How do you get an antibody to grip a surface where exposed backbone and charged side chains sit right beside a small hydrophobic patch? That is the problem at this site on acylphosphatase, and the binder here is an Fv.

Target sequence: MKKAVRMYIDGTIQDVFFRGFVKENAERHNVKGFVRNLEDGRVEIFLEGNIDDVNKVVELCKKGPKHSQIKGIDMRPEKFQDFKTFKILHI

Starting Fv: VH: QITLKESGPTLVKPTQTLTLTCTFSGFSLTGVLDPDSWIRQPPGKALEWLASISNTDDINYNPSLKSRLTVTKDTSKNQVVLTMTNMDPVDTATYYCARIDMRSNHYWGQGTLVTVSS VL: DIQMTQSPSSLSTSVGDRVTITCRASQDIGIYLAWYQQKPGKAPKLLIYDATSLRSGVASRFSGSGSGTDFTFTISSLQPEDVATYFCQQLRKAPYTFGQGTKLEIK

Computed backbone of the complex, before any changes:
Amino acid sequence: MKKAVRMYIDGTIQDVFFRGFVKENAERHNVKGFVRNLEDGRVEIFLEGNIDDVNKVVELCKKGPKHSQIKGIDMRPEKFQDFKTFKILHI
Amino acid sequence: QITLKESGPTLVKPTQTLTLTCTFSGFSLTGVLDPDSWIRQPPGKALEWLASISNTDDINYNPSLKSRLTVTKDTSKNQVVLTMTNMDPVDTATYYCARIDMRSNHYWGQGTLVTVSS
Amino acid sequence: DIQMTQSPSSLSTSVGDRVTITCRASQDIGIYLAWYQQKPGKAPKLLIYDATSLRSGVASRFSGSGSGTDFTFTISSLQPEDVATYFCQQLRKAPYTFGQGTKLEIK
């Protein structure tokens, strides 16, 4: 059973370390999609794959790496986009 | 213990392309997410961060110089390479490579002075 | 880009004196600030990371404080070997900008 979600994370977070954290955890759990920092300071994450794997990565992203100060999370279901890999994107 | 050493030309003419290589030796057991950076310092002036590349292919450039910079990583040679196009006398500086994990693991090369003059 | 404004630009004081250097960020950088010592002809040496954390092997007379936009670096009792230039750097987001430096001398 498959799932796709989009997350927006607000907080005081380090850009490269957070993007790397998301990518490594997504790849470890065979989850596809992307992560990028938005100009407004939020992090946008798209995750798709097996529902149990996506749920694991979602919980890891909510917790964040050490020293992250996450202030808010907005999450919504999404249509499956059929990404082949997990990518780091830049605006 | 990680050590880093910059290598490349020390004298470059205006308009030429600079290529610098950072060679790593002595591996740390800390973080695979550690980005490797290029930083320069003109004589007597502040440090300027140029670019970074991580093991997750997260490449970042200083926006003021982005059109002139390329960073690549060759893991088989344990090297990171900086290419900077269209060099000008104002680019005269000591160029450092560094591994800066955005936390406590910071390692710097000794630096190499690059002079740009005709 | 996040601008780092460091003060003072230079400081001359006596052995044993307390030294205070400040950095202000133009945007909130949380705790993602480092302090470096640089001696002539040498690469910067990390002293303080995450704004307040002393790097292993660094003397306890060095300390850092602050979060958000206002940061302070302190040498509690200046020693002769502390003559150097000191820099802050924000590490929250690229470009990872530096303060202009503070040149510290002994009278």

Every structure and binding outcome below comes from evaluating computer-built interfaces, and none is measured. Binder residues carry HC or LC for heavy or light chain, numbered sequentially along each chain; unprefixed residues belong to the target. Each variant is compared with the best design so far, the parent sequence.

The first variant combines HC D58E and HC M102E. In CDR-H2, HC D58 forms a salt bridge with R19, lies against I88 and hydrogen-bonds to H90, while HC M102 in CDR-H3 contacts Q14. Benchmarked against the parent sequence, it ranks far lower for predicted binding. No reliable pose emerges. Glutamate may overreach the aspartate's partners, but either mutation could be responsible.

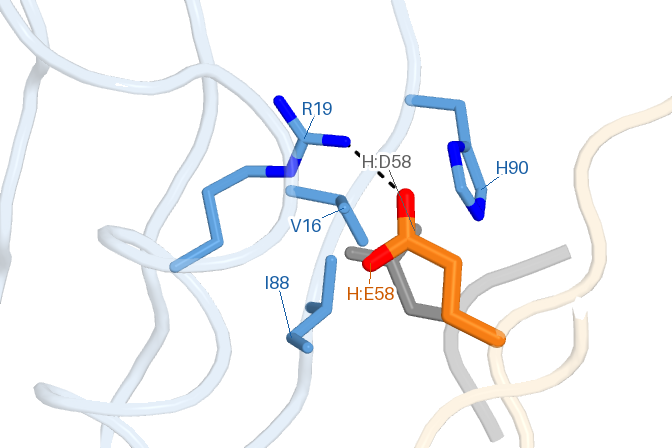
HC D58E is shown near R19, I88 and H90, with the old side chain gray, the new one orange and target residues blue. Each close-up shows one of several predicted models, with close polar atoms joined by dashes; some don't hold up in repeat predictions, and the text doesn't count them.

Next come LC Y32A and LC K93Y. The CDR-L1 tyrosine rests on T12 and Q14 and hydrogen-bonds to the H67 backbone; the CDR-L3 lysine lies against D15. When you put both into the binder, predicted affinity falls sharply. The binding geometry becomes uncertain, plausibly in part because alanine replaces neither the ring nor its hydroxyl.

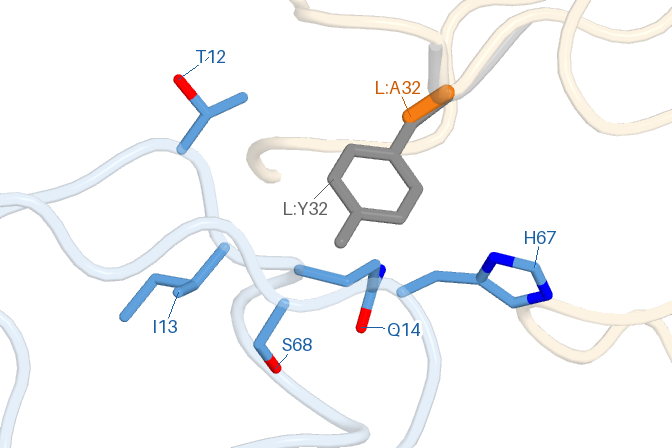
LC Y32A is overlaid on the parent pose near T12, Q14 and H67.

LC Y32K changes that same tyrosine, together with LC D50I at a CDR-L2 position that only grazes H67. If this pair is applied, binding is expected to go down steeply. There is no dependable pose to inspect, though a flexible, charged lysine is probably a poor substitute for a flat ring.

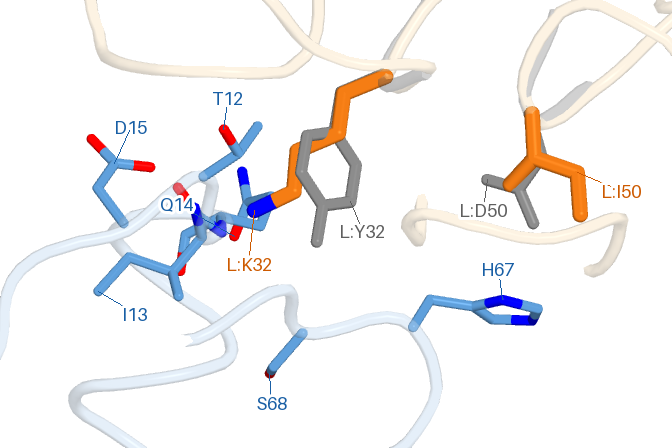
LC Y32K and LC D50I are overlaid on the parent pose near T12, Q14 and H67.

HC L33Q replaces a CDR-H1 leucine sitting on F17, G20 and E24, and HC R103P replaces a CDR-H3 arginine with no persistent target contact. This variant ranks far below the parent sequence in computed binding, and its placement is unresolved. Glutamine may be too polar for the patch, or proline may distort its loop.

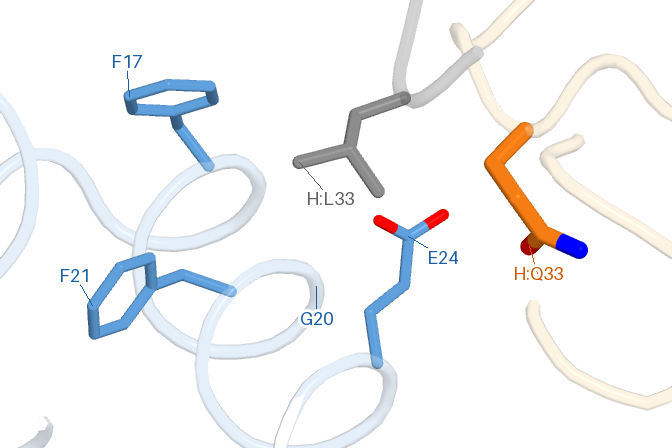
HC L33Q is overlaid on the parent pose near F17, G20 and E24.

Now HC D58E is paired with HC M102I, again changing the residues that meet R19, I88 and H90, and Q14. With these in the binder, modelled affinity drops heavily and no convincing complex forms. Suspicion falls on the shared HC D58E, although it is not tested alone.

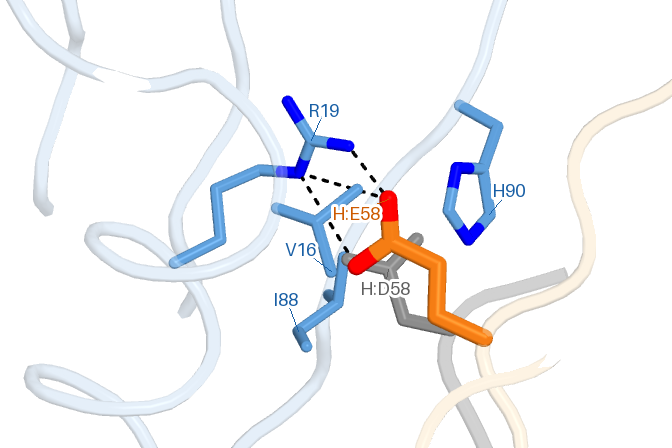
HC D58E is shown with V16, R19, I88 and H90.

HC T56D alters a CDR-H2 residue whose backbone hydrogen-bonds to K23, while LC Y96K alters a CDR-L3 tyrosine that touches and hydrogen-bonds to D15. Apply both, and predicted binding goes down a long way. The pose is uncertain. Lysine looks complementary to D15 on paper, but charge may not make up for the tyrosine's shape, and the HC mutation could also contribute.

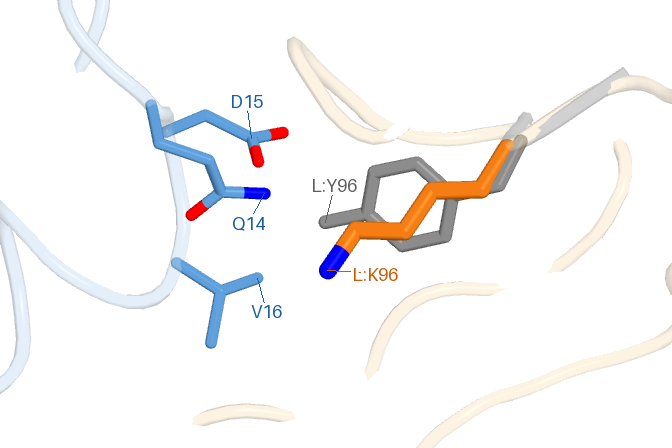
LC Y96K is overlaid on the parent pose near Q14, D15 and V16.

HC D34W in CDR-H1 and HC S54A in CDR-H2 both change residues without a lasting target contact. Against the parent sequence, this variant ranks higher for predicted binding. HC A54 just brushes V16, HC W34 makes no steady contact, and LC I31 loses its packing against H67. The contacts don't explain the gain; an effect on loop shape is one possibility. Both mutations carry forward.

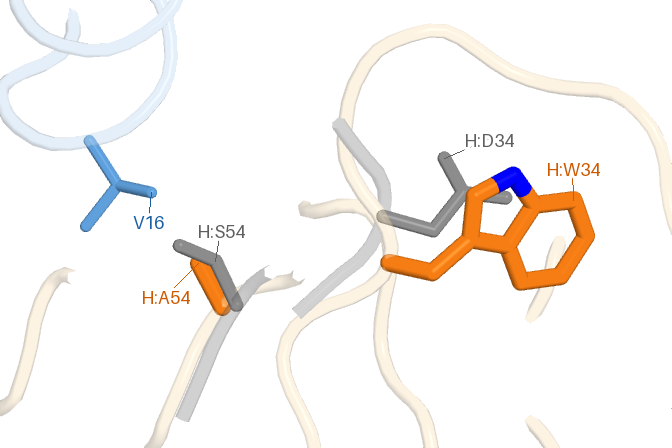
HC S54A and HC D34W are shown with V16.

In the new parent sequence, HC N60 in CDR-H2 hydrogen-bonds to R19, and LC D28 in CDR-L1 to T12. When you introduce HC N60G and LC D28A, computed affinity plunges, leaving no trustworthy pose. Neither replacement has a side chain that can hydrogen-bond, which may be the cost.

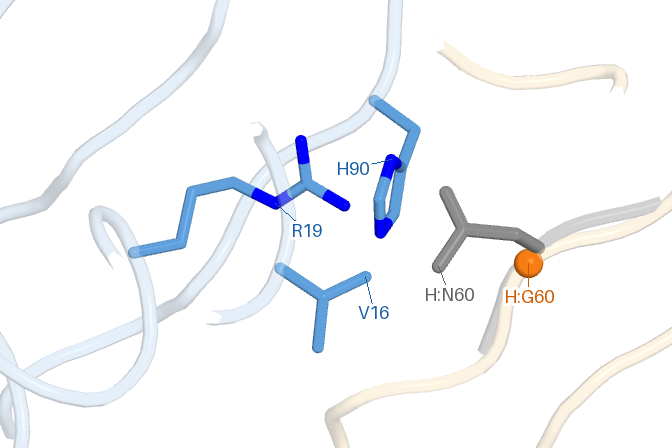
HC N60G is overlaid on the parent pose near V16, R19 and H90.

HC D58L changes the aspartate facing R19, I88 and H90, and HC R103K changes an arginine that now hydrogen-bonds to H67. If both are applied, binding is predicted to go down sharply. The leucine packs against V16 and I88 but gives up the salt bridge and the H90 bond, and the lysine lets go of H67. LC Y32 gains packing on H67, yet hydrogen bonds vanish from HC T56 to K23, HC N60 to R19 and LC R92 to Q14. Hydrophobic contact apparently cannot pay for that polar network.

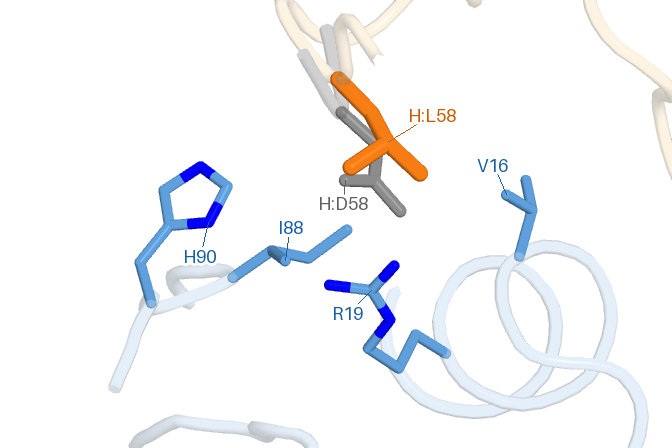
HC D58L is shown among V16, R19, I88 and H90.

LC Y32A returns alongside LC R92S. The tyrosine contacts Q14 and the H67 backbone. The CDR-L3 arginine hydrogen-bonds to the G11 and I13 backbone, lies along T12, and uses its own backbone to bond with Q14 and D15. The variant ranks far beneath the parent sequence for modelled binding, with no settled pose. Two small side chains probably leave this target loop unsupported.

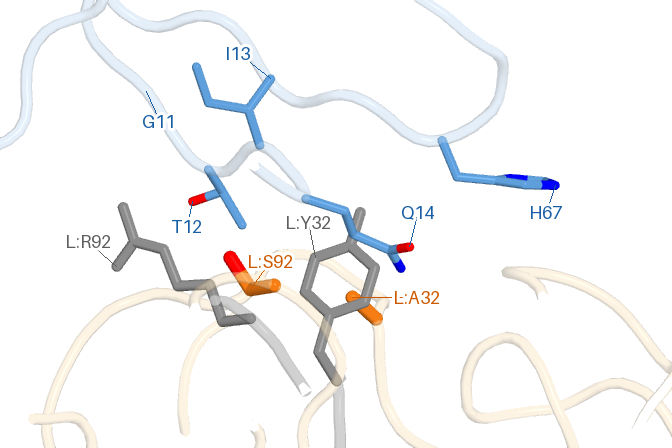
LC R92S and LC Y32A are shown with G11 through Q14 and H67.

HC L29D and HC L33I both sit in CDR-H1, where HC L29 has no stable target contact and HC L33 currently touches F17 and G20. When you make these mutations, predicted affinity rises. HC I33 reaches E24 as well as F17 and G20, HC D58 picks up V16, and HC D29 stays out of steady contact. The beta-branched isoleucine may fit the helix better, though its share cannot be separated. Both join the parent sequence.

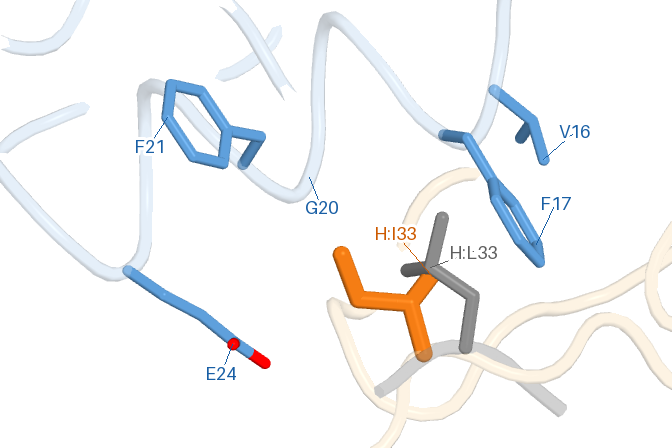
HC L33I is shown beside F17, G20 and E24.

HC T56 now lies against G20 and E24 while keeping its backbone bond to K23, and LC K93 still touches D15. If HC T56Y and LC K93R are applied, expected binding goes down severely. No clear docking arrangement results; the tyrosine may be too bulky so close to the helix.

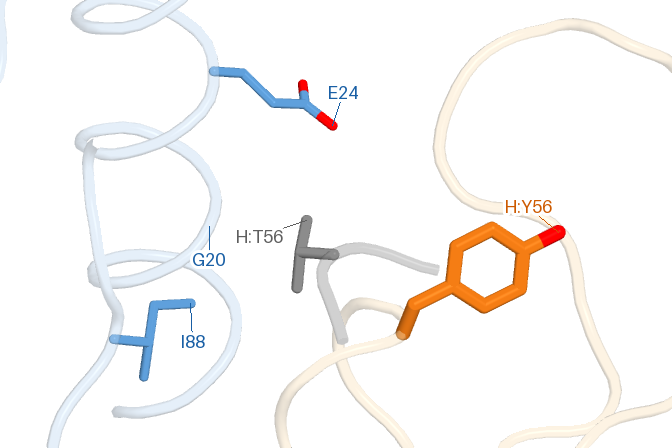
HC T56Y is overlaid on the parent pose near G20, E24 and I88.

HC N60R changes the asparagine bonded to R19, and LC R92H changes the arginine engaging G11, T12, Q14 and D15. Compared with the parent sequence, this variant ranks much lower for predicted binding. Without a reliable pose I can only infer that the new arginine repels R19, or that histidine fits the target loop poorly.

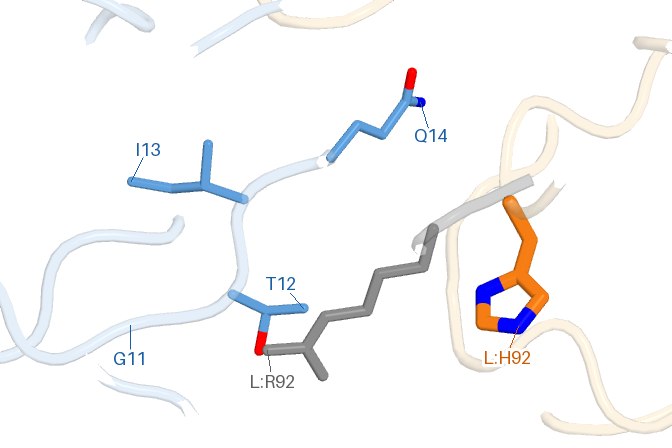
LC R92H is shown next to G11, T12, I13 and Q14.

HC I33L restores leucine over F17, G20 and E24, while HC D58E lengthens the acid contacting V16, R19, I88 and H90. Put these in, and computed affinity falls a long way, again without a credible pose. Leucine supports a defined interface in earlier designs, so the glutamate is the likelier cause.

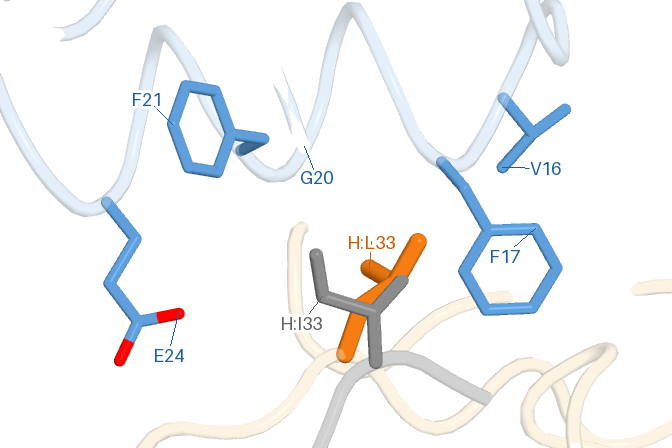
HC I33L is shown facing F17, G20 and E24.

HC P35M replaces a CDR-H1 proline touching V16, and HC M102E replaces the methionine now against Q14 and F17. If this pair is applied, binding is predicted to go up. HC M35 covers V16 and F17, while HC E102 keeps only F17. HC I100 also gains F17, and LC D28 forms a salt bridge with K71. In exchange, HC T56 loses E24, HC D58 loses V16 and HC N60 loses R19. Fuller burial of F17 may outweigh those losses. Both mutations are kept, and since HC M102E is tolerated here, HC D58E looks more suspect in the first variant.

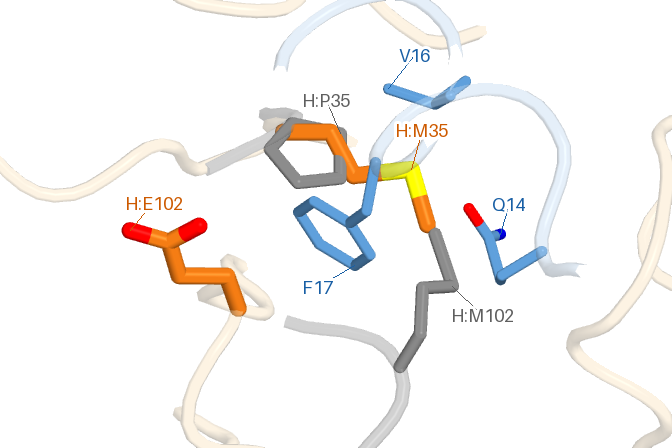
HC P35M and HC M102E are shown with Q14, V16 and F17.

HC M35T changes that methionine on V16 and F17, and LC Y32N changes the tyrosine spanning T12, I13, Q14 and the H67 backbone. This variant ranks below the parent sequence for modelled binding. The threonine retains both partners, and the asparagine touches Q14 and bonds to the T12 backbone but misses I13 and H67. LC D28 loses its T12 bond and LC I31 its H67 packing. New contacts from HC T56 to E24, HC D58 to V16 and LC R92 to the G41 backbone seem not to offset the loosened CDR-L1.

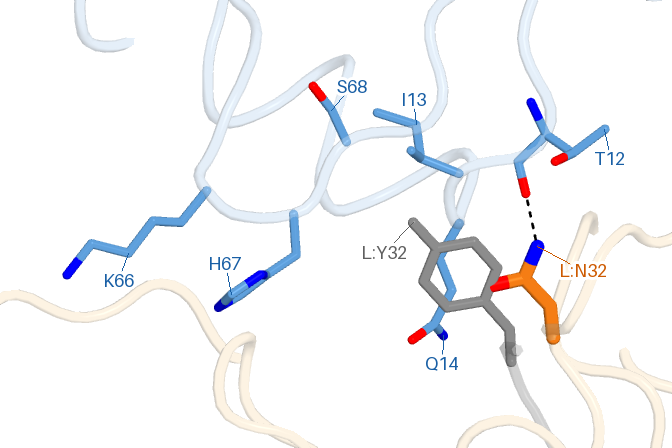
LC Y32N is shown near T12, I13, Q14 and H67.

HC I33Y acts on the residue over F17, G20 and E24, and LC K93R on the one beside D15. When you add both, predicted affinity falls. Their contacts all persist and the tyrosine even adds F21, so the contacts offer no clear explanation.

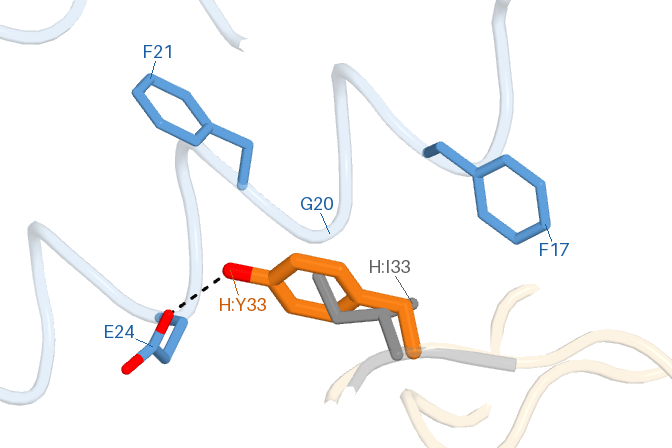
HC I33Y is shown with F17, G20, F21 and E24.

HC W34V replaces a tryptophan that only skims F17, and LC R92K replaces the arginine lying on T12 and bonded to the G11, I13 and D15 backbone. If both are applied, binding is expected to stay about flat. Valine also skims F17. Lysine keeps T12 and the D15 backbone bond but loses G11 and I13, while HC D57 gains a salt bridge with K23 that may compensate. Neither mutation is carried forward.

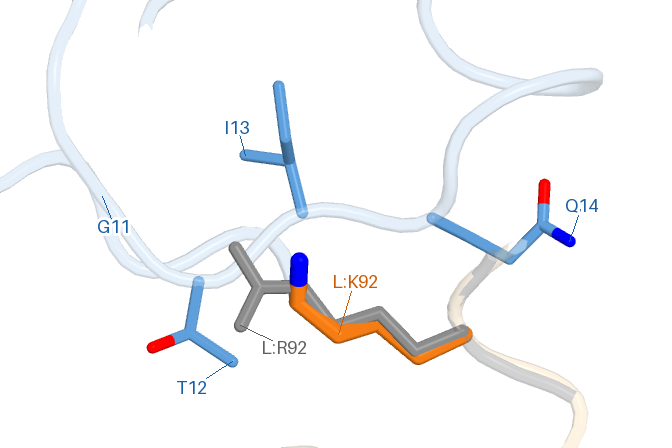
LC R92K is shown alongside G11, T12, I13 and Q14.

The best design overall carries HC L29D, L33I, D34W, P35M, S54A and M102E, with the LC unchanged. It ranks far above the start for predicted binding, and its interface is modelled with confidence.

Final Fv: VH: QITLKESGPTLVKPTQTLTLTCTFSGFSDTGVIWMDSWIRQPPGKALEWLASIANTDDINYNPSLKSRLTVTKDTSKNQVVLTMTNMDPVDTATYYCARIDERSNHYWGQGTLVTVSS VL: DIQMTQSPSSLSTSVGDRVTITCRASQDIGIYLAWYQQKPGKAPKLLIYDATSLRSGVASRFSGSGSGTDFTFTISSLQPEDVATYFCQQLRKAPYTFGQGTKLEIK

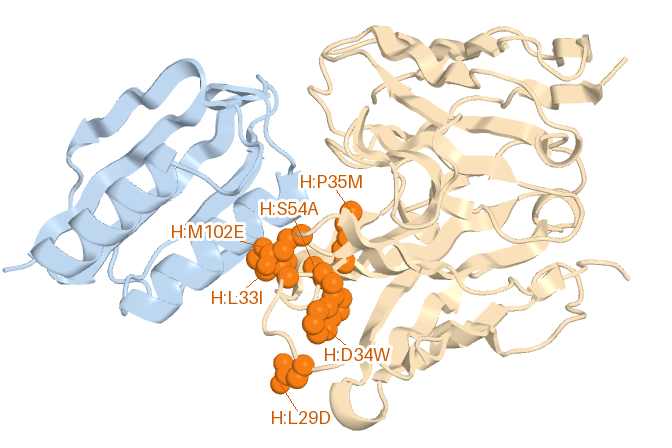
The whole final complex is shown with the target pale blue, the binder pale orange and side chains that differ from the start as orange spheres.

So what does this target want? Over V16, F17 and G20, the predictions favor medium-sized hydrophobic side chains: isoleucine at HC 33 and methionine at HC 35, supported by HC I100. They favor a short acid at HC 58 to meet R19 and H90, and a compact residue such as threonine at HC 56 beside the helix.

Along G11 to D15, they favor the existing LC arrangement. Tyrosines at LC 32 and LC 96 combine packing with hydrogen bonds, LC 92 suits a long basic side chain, and the CDR-L3 backbone holds Q14 and D15. LC D28 adds an acid for K71.

Because the mutations come in pairs, the cautions are inferences. The predictions argue against lengthening HC D58 or removing its charge, giving up the ring at LC Y32 or LC Y96, shortening LC R92 to serine or histidine, and placing tyrosine at HC 33 or HC 56. They favor keeping those polar anchors while adjusting the HC loops around the hydrophobic patch.